Researcher: The target is a GIY-YIG domain-containing protein from an unclassified Candidatus Aminicenantes. Its site is a chemical patchwork: an exposed phenylalanine and an isoleucine that want greasy partners, arginines and glutamates that want opposite charges, and loop backbone that wants hydrogen bonds. How can one small three-helix binder satisfy all of these at once?
Target: MMGFTRWGYYFYGPFSDLDELSDTPGVYVLLCEIGKNILDVGESENVRARVKNHERSDCWRENCFGAIIYSVTYILDEEERRELEKRIRESERVACGER
Starting binder: NLLDKIKEAIKKVSDDPELVERMRKAQEEIAEDRKEGLKKAEGKSEEEKEEYRKKIKERVLRLKKKMYRLLLRKIEEKKAQ

The predicted pose of the binder on its target:
């Protein structure tokens, strides 16, 4: 439960509490606890702030019967974060956002 | 509210892998249906976009109610064992 390796990165989580996310640069992946469907993926210079105030939160709730859980890999380099986000969106069914 | 009722019902039957897979697939179907509906709203006025969002929410609510009824049936089946 402390973490998992996927898409070539180690992710912390998944967490039930978004306050487990840090105010640091990273790539976040939100999942529905039941079925582990991927709800959203994104990158930010401050992952906690981004997830806490995200405009797609209604979409997350609409696409999940149960609890939303949060995972993150912390990456300082912006281009690396953008490439990982793109890789995940292109290789997975992501319920919310473009594609 | 219905989401809370669904969450509580899931706790009672979440060890059933066939039910979990059925819920996973239903969540995928909701996501696909929502994306298709939003594509139909592209290029429309804000008023028209809001009407499409309302229709999507109504459809999602109907699907969640159907899932809740399934969960209740499974809970009753488990009690009868």
């Amino acid at each position: 439960m402390m973490g998992f390796t996927r898409w070539g990165y180690y992710f912390y989580g998944p967490f039930s509490d978004l306050d487990e996310l840090s105010d640091t640069p990273g790539v976040y992946v939100l999942l529905c606890e039941i079925g582990k469907n991927i709800l959203d993926v994104g990158e930010s210079e401050n992952v906690r702030a981004r997830v806490k105030n995200h405009e797609r939160s209604d979409c997350w709730r609409e696409n999940c019967f149960g609890a939303i859980i949060y995972s993150v890999t912390y990456i300082l380099d912006e281009e690396e974060r953008r490439e990982l986000e793109k890789r995940i969106r292109e290789s997975e069914r992501v319920a919310c956002g473009e594609r | 509210n219905l989401l809370d009722k669904i969450k509580e019902a899931i706790k009672k039957v979440s060890d059933d892998p066939e039910l979990v897979e059925r819920m996973r697939k239903a969540q995928e179907e909701i996501a696909e249906d929502r994306k298709e509906g939003l594509k139909k709203a592209e290029g429309k006025s804000e008023e028209e976009k809001e009407e499409y969002r309302k229709k999507i929410k109504e459809r999602v609510l109907r699907l969640k109610k159907k899932m809740y009824r399934l969960l209740l049936r499974k809970i009753e089946e488990k009690k009868a064992q």

Modeller: We can only reason from models. Structures and binding outcomes here are all computed, and none has been measured. In the starting model, helices 1 and 2 carry most of the contact and helix 3 adds an edge. Each step is compared with the current lead.

Researcher: Start in helix 2 with E28G+E32L+K35H. What happens?

Modeller: Predicted affinity drops sharply, so the starting design remains the current lead. There, binder E32 forms a salt bridge with target R93, and K35's side chain hydrogen-bonds to the backbone of target V94. The variant has no reliable modelled pose, so its own contacts are unknown. Losing the negative charge opposite R93 probably hurts, though three changes came together.

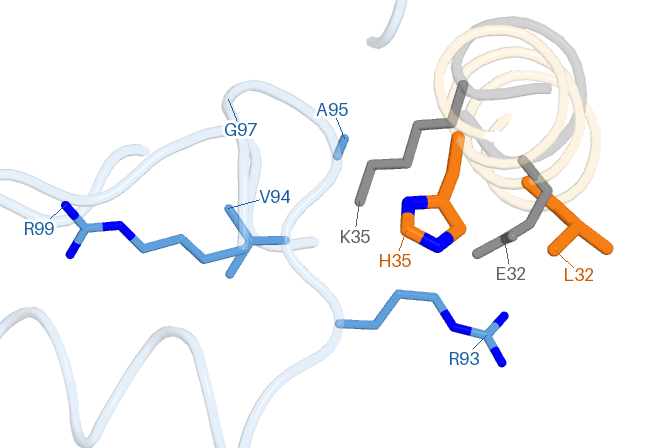
Binder changes K35H and E32L near target R93, V94 and A95, with old side chains gray, new ones orange and target residues blue. Throughout, dashed lines are the polar contacts of just the one model drawn; the text counts only contacts that most of the models share.

Researcher: Next is I10V in helix 1, plus V60E+K64L in helix 3.

Modeller: A clear predicted gain, and all three changes carry forward. V10 now touches target I34 instead of F65. E60 loses V60's contact with target E62. L64 gives up K64's hydrogen bond to the backbone of R61 but stays against F65, while binder K7 picks up a bond to that same backbone. A greasy leucine probably suits F65 better than a charged lysine, but the trio can't be separated.

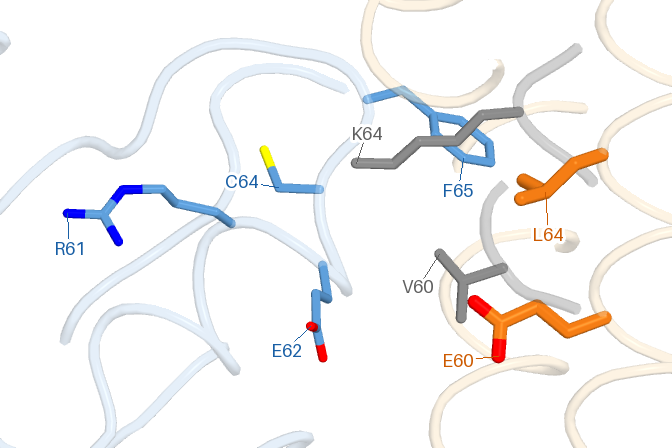
Binder changes K64L and V60E beside target R61, E62 and F65.

Researcher: Now L3V in helix 1, with Q27F+E32A in helix 2?

Modeller: A large predicted loss; the lead stands. In the lead, Q27's side chain hydrogen-bonds to target N37 and to the backbone of I34 and F65, L3 lies on E62 and F65, and E32 pairs with R93. No dependable pose emerges for the variant. Phenylalanine can't make Q27's side-chain hydrogen bonds, which is a likely part of the cost.

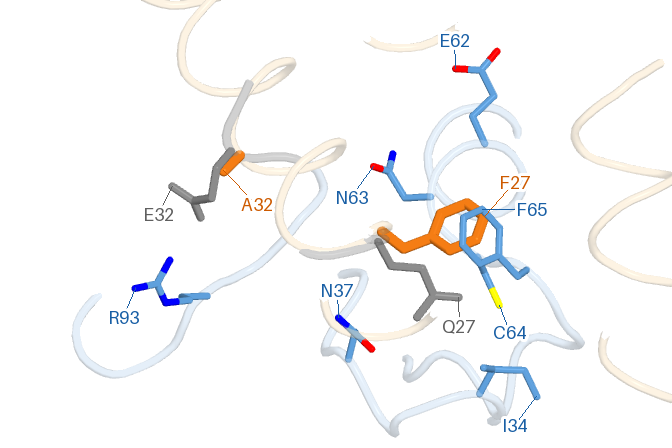
Binder changes Q27F and E32A, laid onto the earlier design's pose, near target I34, N37, F65 and R93.

Researcher: Try I6V in helix 1 with Q27L+K35A in helix 2.

Modeller: Predicted affinity again falls a long way, and the lead is unchanged. I6 sits on target F65, Q27 holds its hydrogen bonds, and K35 reaches the V94 backbone and A95. The variant's pose is too uncertain to read. Leucine and alanine both lack the polar groups they replace, a plausible reason for the drop.

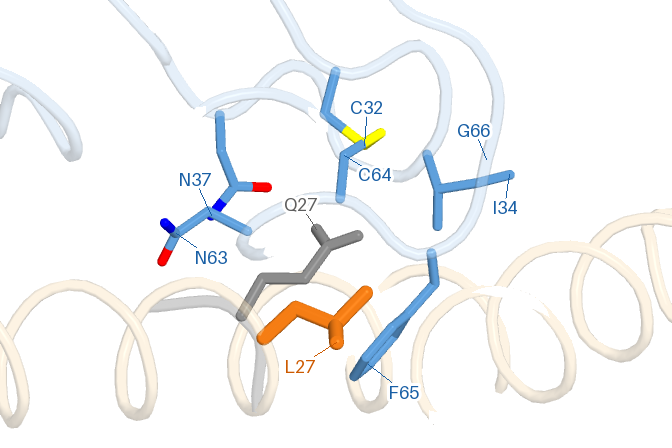
Binder change Q27L, laid onto the earlier design's pose, near target I34, N37, C64 and F65.

Researcher: What about K7H in helix 1 and A26Y+Q27W in helix 2?

Modeller: Much weaker, by prediction, so nothing carries forward. The binder is modelled in a different place: H7 meets target Y9, W27 meets Y74 and L76, and Y26 has no steady contact. Before, K7 and A26 both touched F65. Two bulky aromatics in place of smaller side chains may not fit the original site.

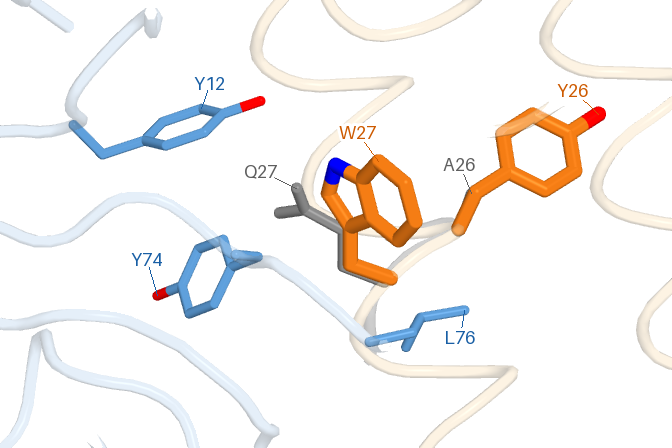
Binder changes Q27W and A26Y in the new pose, with the old binder laid on, near target Y12, Y74 and L76.

Researcher: Then S14K in the loop between helices 1 and 2, with M23L+E32D in helix 2.

Modeller: Predicted affinity increases, and this becomes the current lead. K14 gains a salt bridge with target E33 and also touches I34, which S14 hardly reached. L23 keeps M23's contacts with I34 and F65, and D32 keeps the salt bridge with R93, though E28 loses its own. The new opposite-charge pair at E33 is the likeliest help, but the step doesn't isolate it.

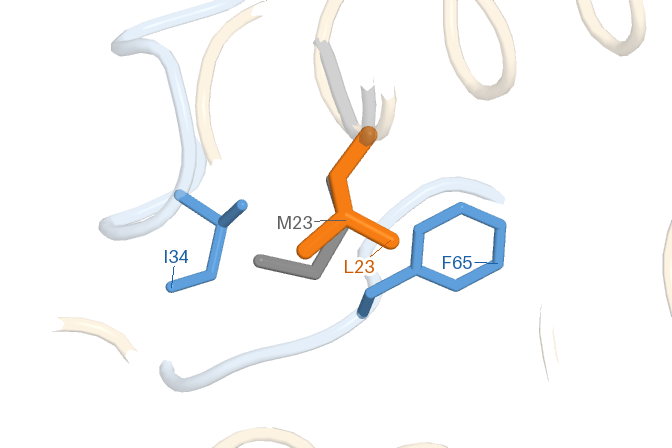
Binder change M23L against target I34 and F65.

Researcher: P17E+D33H+K35H, all in helix 2?

Modeller: Practically no predicted change, so the lead stays. Positions 17 and 33 have no steady target contact before or after. H35 swaps K35's bond to the V94 backbone for one to the A95 backbone, and adds a hydrogen bond to target R99. Histidine can also hydrogen-bond, which may be why the exchange comes out roughly even.

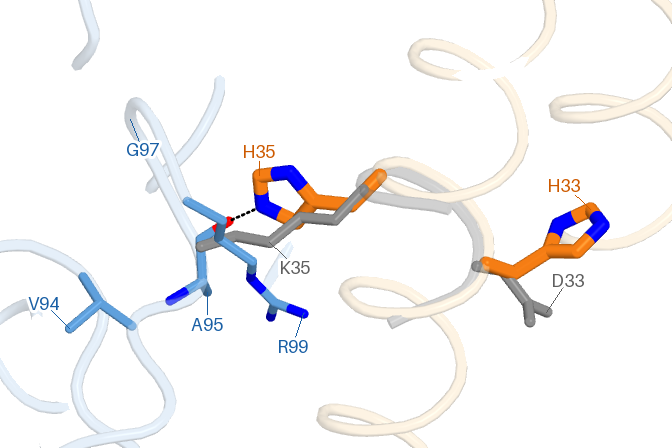
Binder changes K35H and D33H near target V94, A95 and R99.

Researcher: K7F in helix 1, with A26V+E28D in helix 2.

Modeller: A steep predicted loss; the lead holds. F7 touches target F65 and G66 but can't replace K7's hydrogen bond to the R61 backbone. V26 still meets F65, and D28 even gains a salt bridge with R93 and a hydrogen bond to N37. Meanwhile, I30 leaves F65. The lost lysine bond may contribute, yet these contacts don't account for so large a fall.

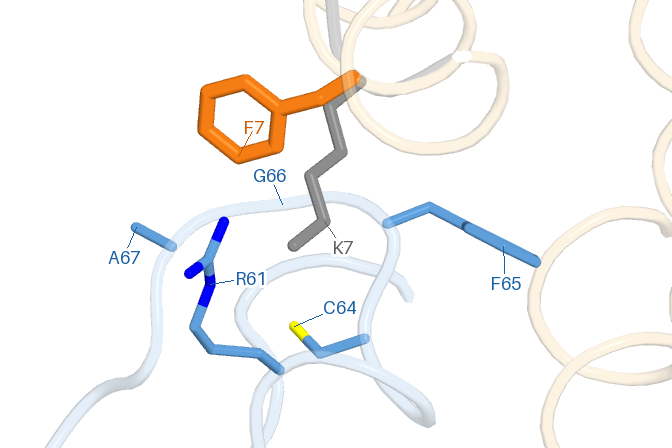
Binder change K7F near target R61, F65 and G66.

Researcher: L3V in helix 1 with E28Q+K35E in helix 2?

Modeller: Predicted affinity decreases greatly, and the lead is kept. V3 loses L3's contacts with target E62 and F65, E35 touches nothing steadily, and Q28 still lies on R93. Q27 also loses N37. Valine is shorter than leucine, so lost reach at position 3 is one plausible cause among several.

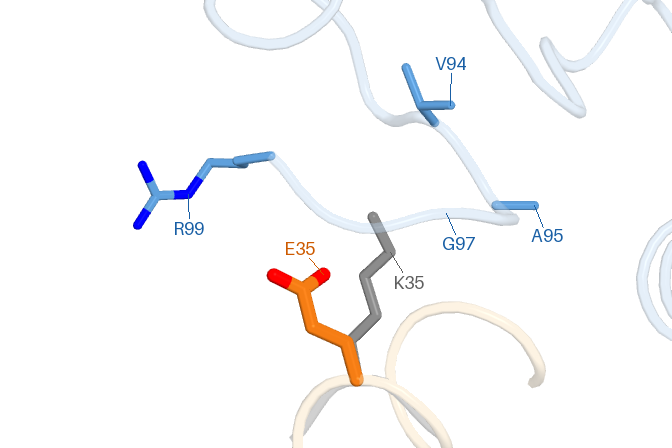
Binder change K35E near target V94, A95 and R99.

Researcher: K7N in helix 1, plus L23M+A26N in helix 2.

Modeller: Another heavy predicted loss, leaving the lead as it was. The lead has K7 bonded to the R61 backbone, L23 on target I34 and F65, and A26 on F65. The variant gives no trustworthy pose. A polar asparagine in place of A26 probably suits the greasy F65 poorly.

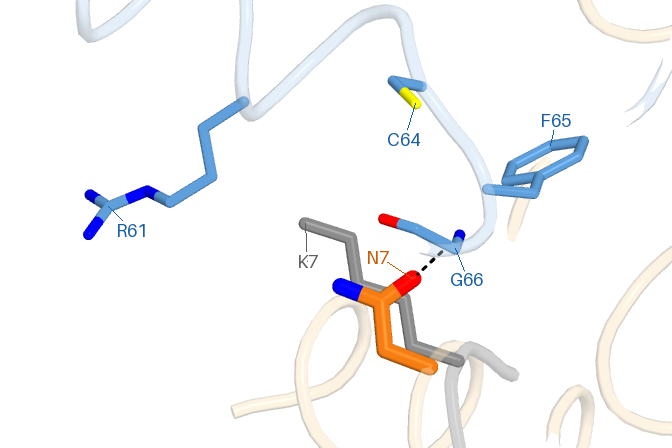
Binder change K7N near target R61, C64 and F65.

Researcher: Larger side chains in helix 2: A26L+A31L+K35W.

Modeller: Far weaker in the predictions, so the lead remains. L26 and L31 keep their neighbours, target F65 and A95, and W35 spreads over R93, V94 and R99. But K35's bond to the V94 backbone goes, as do R24's backbone hydrogen bond to N37 and K14's contact with I34. The added bulk may be disturbing contacts elsewhere.

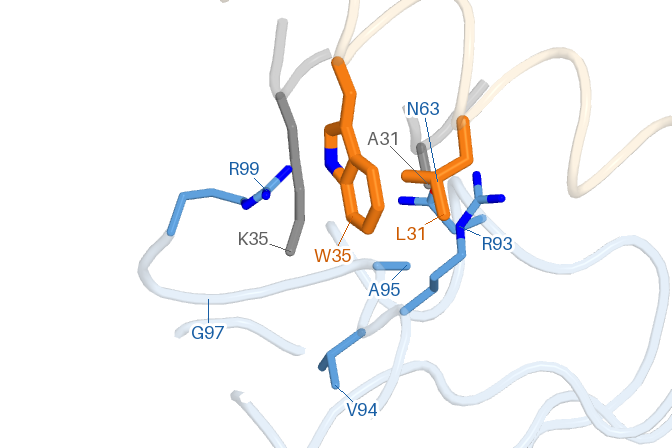
Binder changes K35W and A31L near target N63, R93, V94 and A95.

Researcher: And trimming helix 2 with R24K+I30V+K35A?

Modeller: A plain predicted loss, less severe than many; the lead is retained. K24 keeps everything R24 had: contact with target G35 and a backbone hydrogen bond to N37. V30 loses F65, and A35 loses V94 and A95. The shorter side chains at 30 and 35 are the likelier problem.

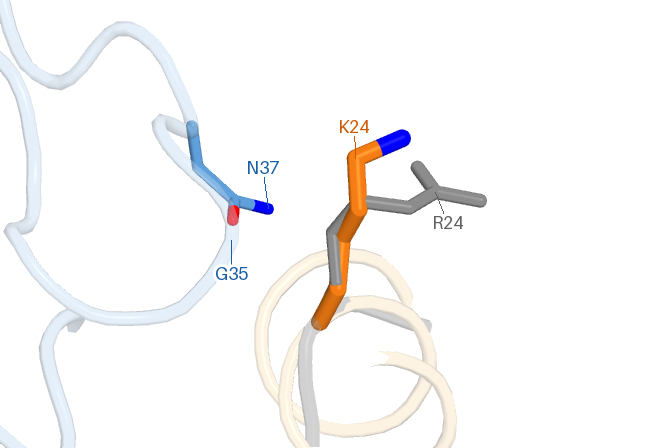
Binder change R24K near target G35 and N37.

Researcher: R24M+Q27H+A31S, again in helix 2.

Modeller: Predicted affinity plunges, and the lead doesn't move. Q27 is bonded to target N37 and to the I34 and F65 backbone, R24 lies on G35, and A31 on A95. The replacement contacts can't be read from an unreliable pose. Histidine has a different shape and may not keep glutamine's set of bonds.

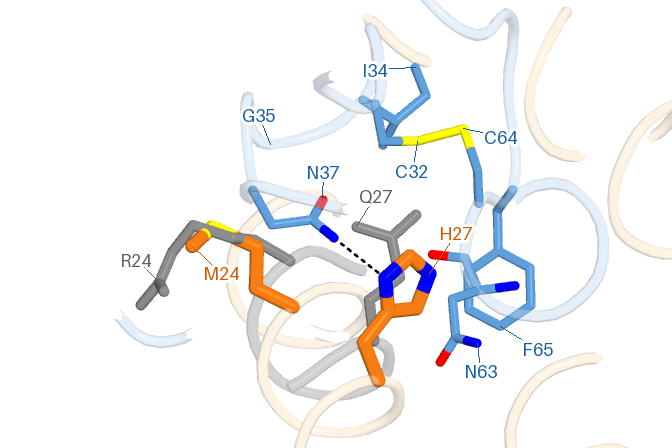
Binder changes Q27H and R24M near target I34, G35, N37 and F65.

Researcher: L3Q in helix 1, E28T in helix 2 and L64N in helix 3?

Modeller: There's a moderate predicted loss, so the lead stays. Q3 and N64 make only marginal contact where L3 and L64 lay on target F65. T28 adds a hydrogen bond to N37, and K57 gains a salt bridge with E62, but K7 loses the R61 backbone. Polar side chains in place of two leucines probably suit F65 less well.

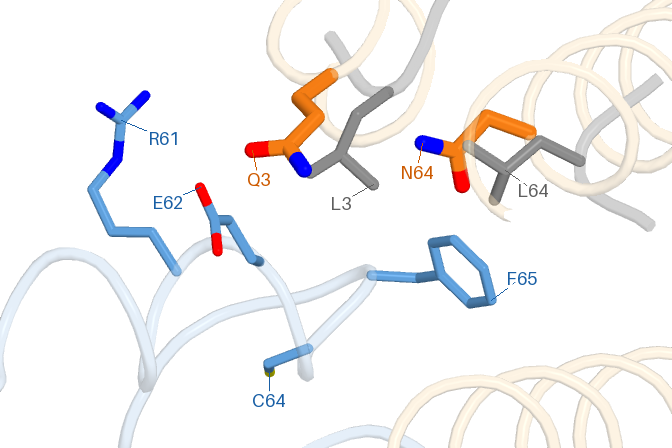
Binder changes L3Q and L64N near target R61, E62 and F65.

Researcher: I6Y in helix 1, with R24K+Q27E in helix 2.

Modeller: A very large predicted loss, with no update to the lead. I6 had rested on target F65, and Q27 had held N37 and the I34 and F65 backbone. The variant's pose is unclear. R24K kept its contacts in an earlier step, so suspicion falls more on the other two; glutamate's negative charge may upset Q27's hydrogen bonds.

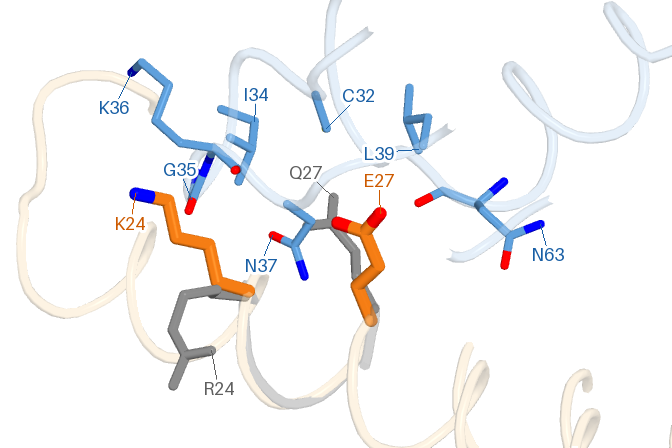
Binder changes Q27E and R24K, laid onto the earlier design's pose, near target I34, G35 and N37.

Researcher: A31I+D32E in helix 2 and L64F in helix 3?

Modeller: Predicted affinity falls heavily, so the lead survives. Locally, little is lost: I31 touches target R93 and A95, E32 keeps its salt bridge with R93, and F64 stays on F65. Elsewhere, K14 leaves I34 and R24 loses its backbone bond to N37. Extra bulk may shift the binder slightly, but the contacts don't fully explain the result.

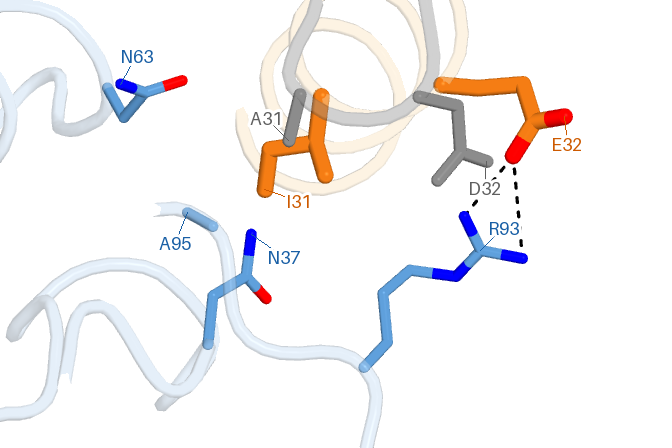
Binder changes A31I and D32E near target N37, N63, R93 and A95.

Researcher: V20I+Q27E in helix 2, with L64I in helix 3.

Modeller: A severe predicted loss, and the lead is untouched. V20 only grazes target I34 and G35, L64 lies on F65, and Q27 holds its hydrogen bonds. No firm pose is available. The negative charge at 27 is again a reasonable suspect, though not an isolated one.

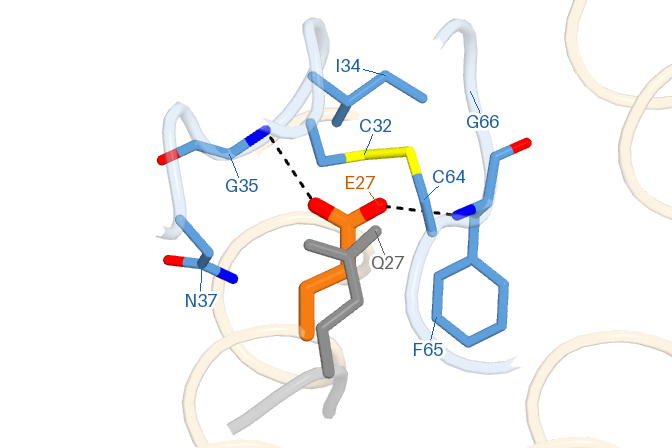
Binder change Q27E near target I34, N37, C64 and F65.

Researcher: So which design comes out best, and what does it contain?

Modeller: The one carrying I10V+V60E+K64L and S14K+M23L+E32D, with a clear predicted gain over the start.
Best design: NLLDKIKEAVKKVKDDPELVERLRKAQEEIADDRKEGLKKAEGKSEEEKEEYRKKIKERELRLLKKMYRLLLRKIEEKKAQ

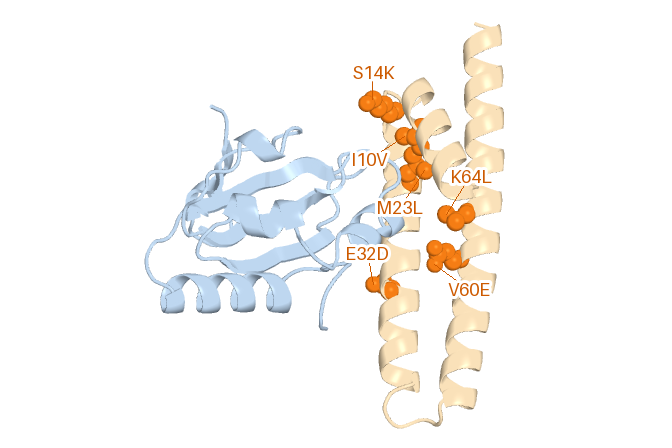
The whole complex, with the target pale blue, the binder pale orange and side chains that differ from the start as orange spheres.

Researcher: What does this target want from a binder?

Modeller: The predictions favor a greasy cluster around target F65: L3, I6, L23, I30 and L64, with small A26 among them. Near A95, A31 also looks best left small. Every larger or more polar replacement tried at 26 or 31 sits in a losing step, though always in company.

Q27 looks central. Phenylalanine, leucine, tryptophan, histidine and glutamate there all coincide with large predicted losses, so keep the glutamine. Keep K7 too, for the R61 backbone. At 35, use a side chain that can reach and hydrogen-bond to the backbone near V94 and A95: lysine works in the model, and histidine came out about even in one step. Avoid alanine, glutamate and tryptophan there.

For charge, the predictions favor an acid at 32 facing R93 and a lysine at 14 facing E33. Since changes always came in threes, treat these as strong hints, not proof.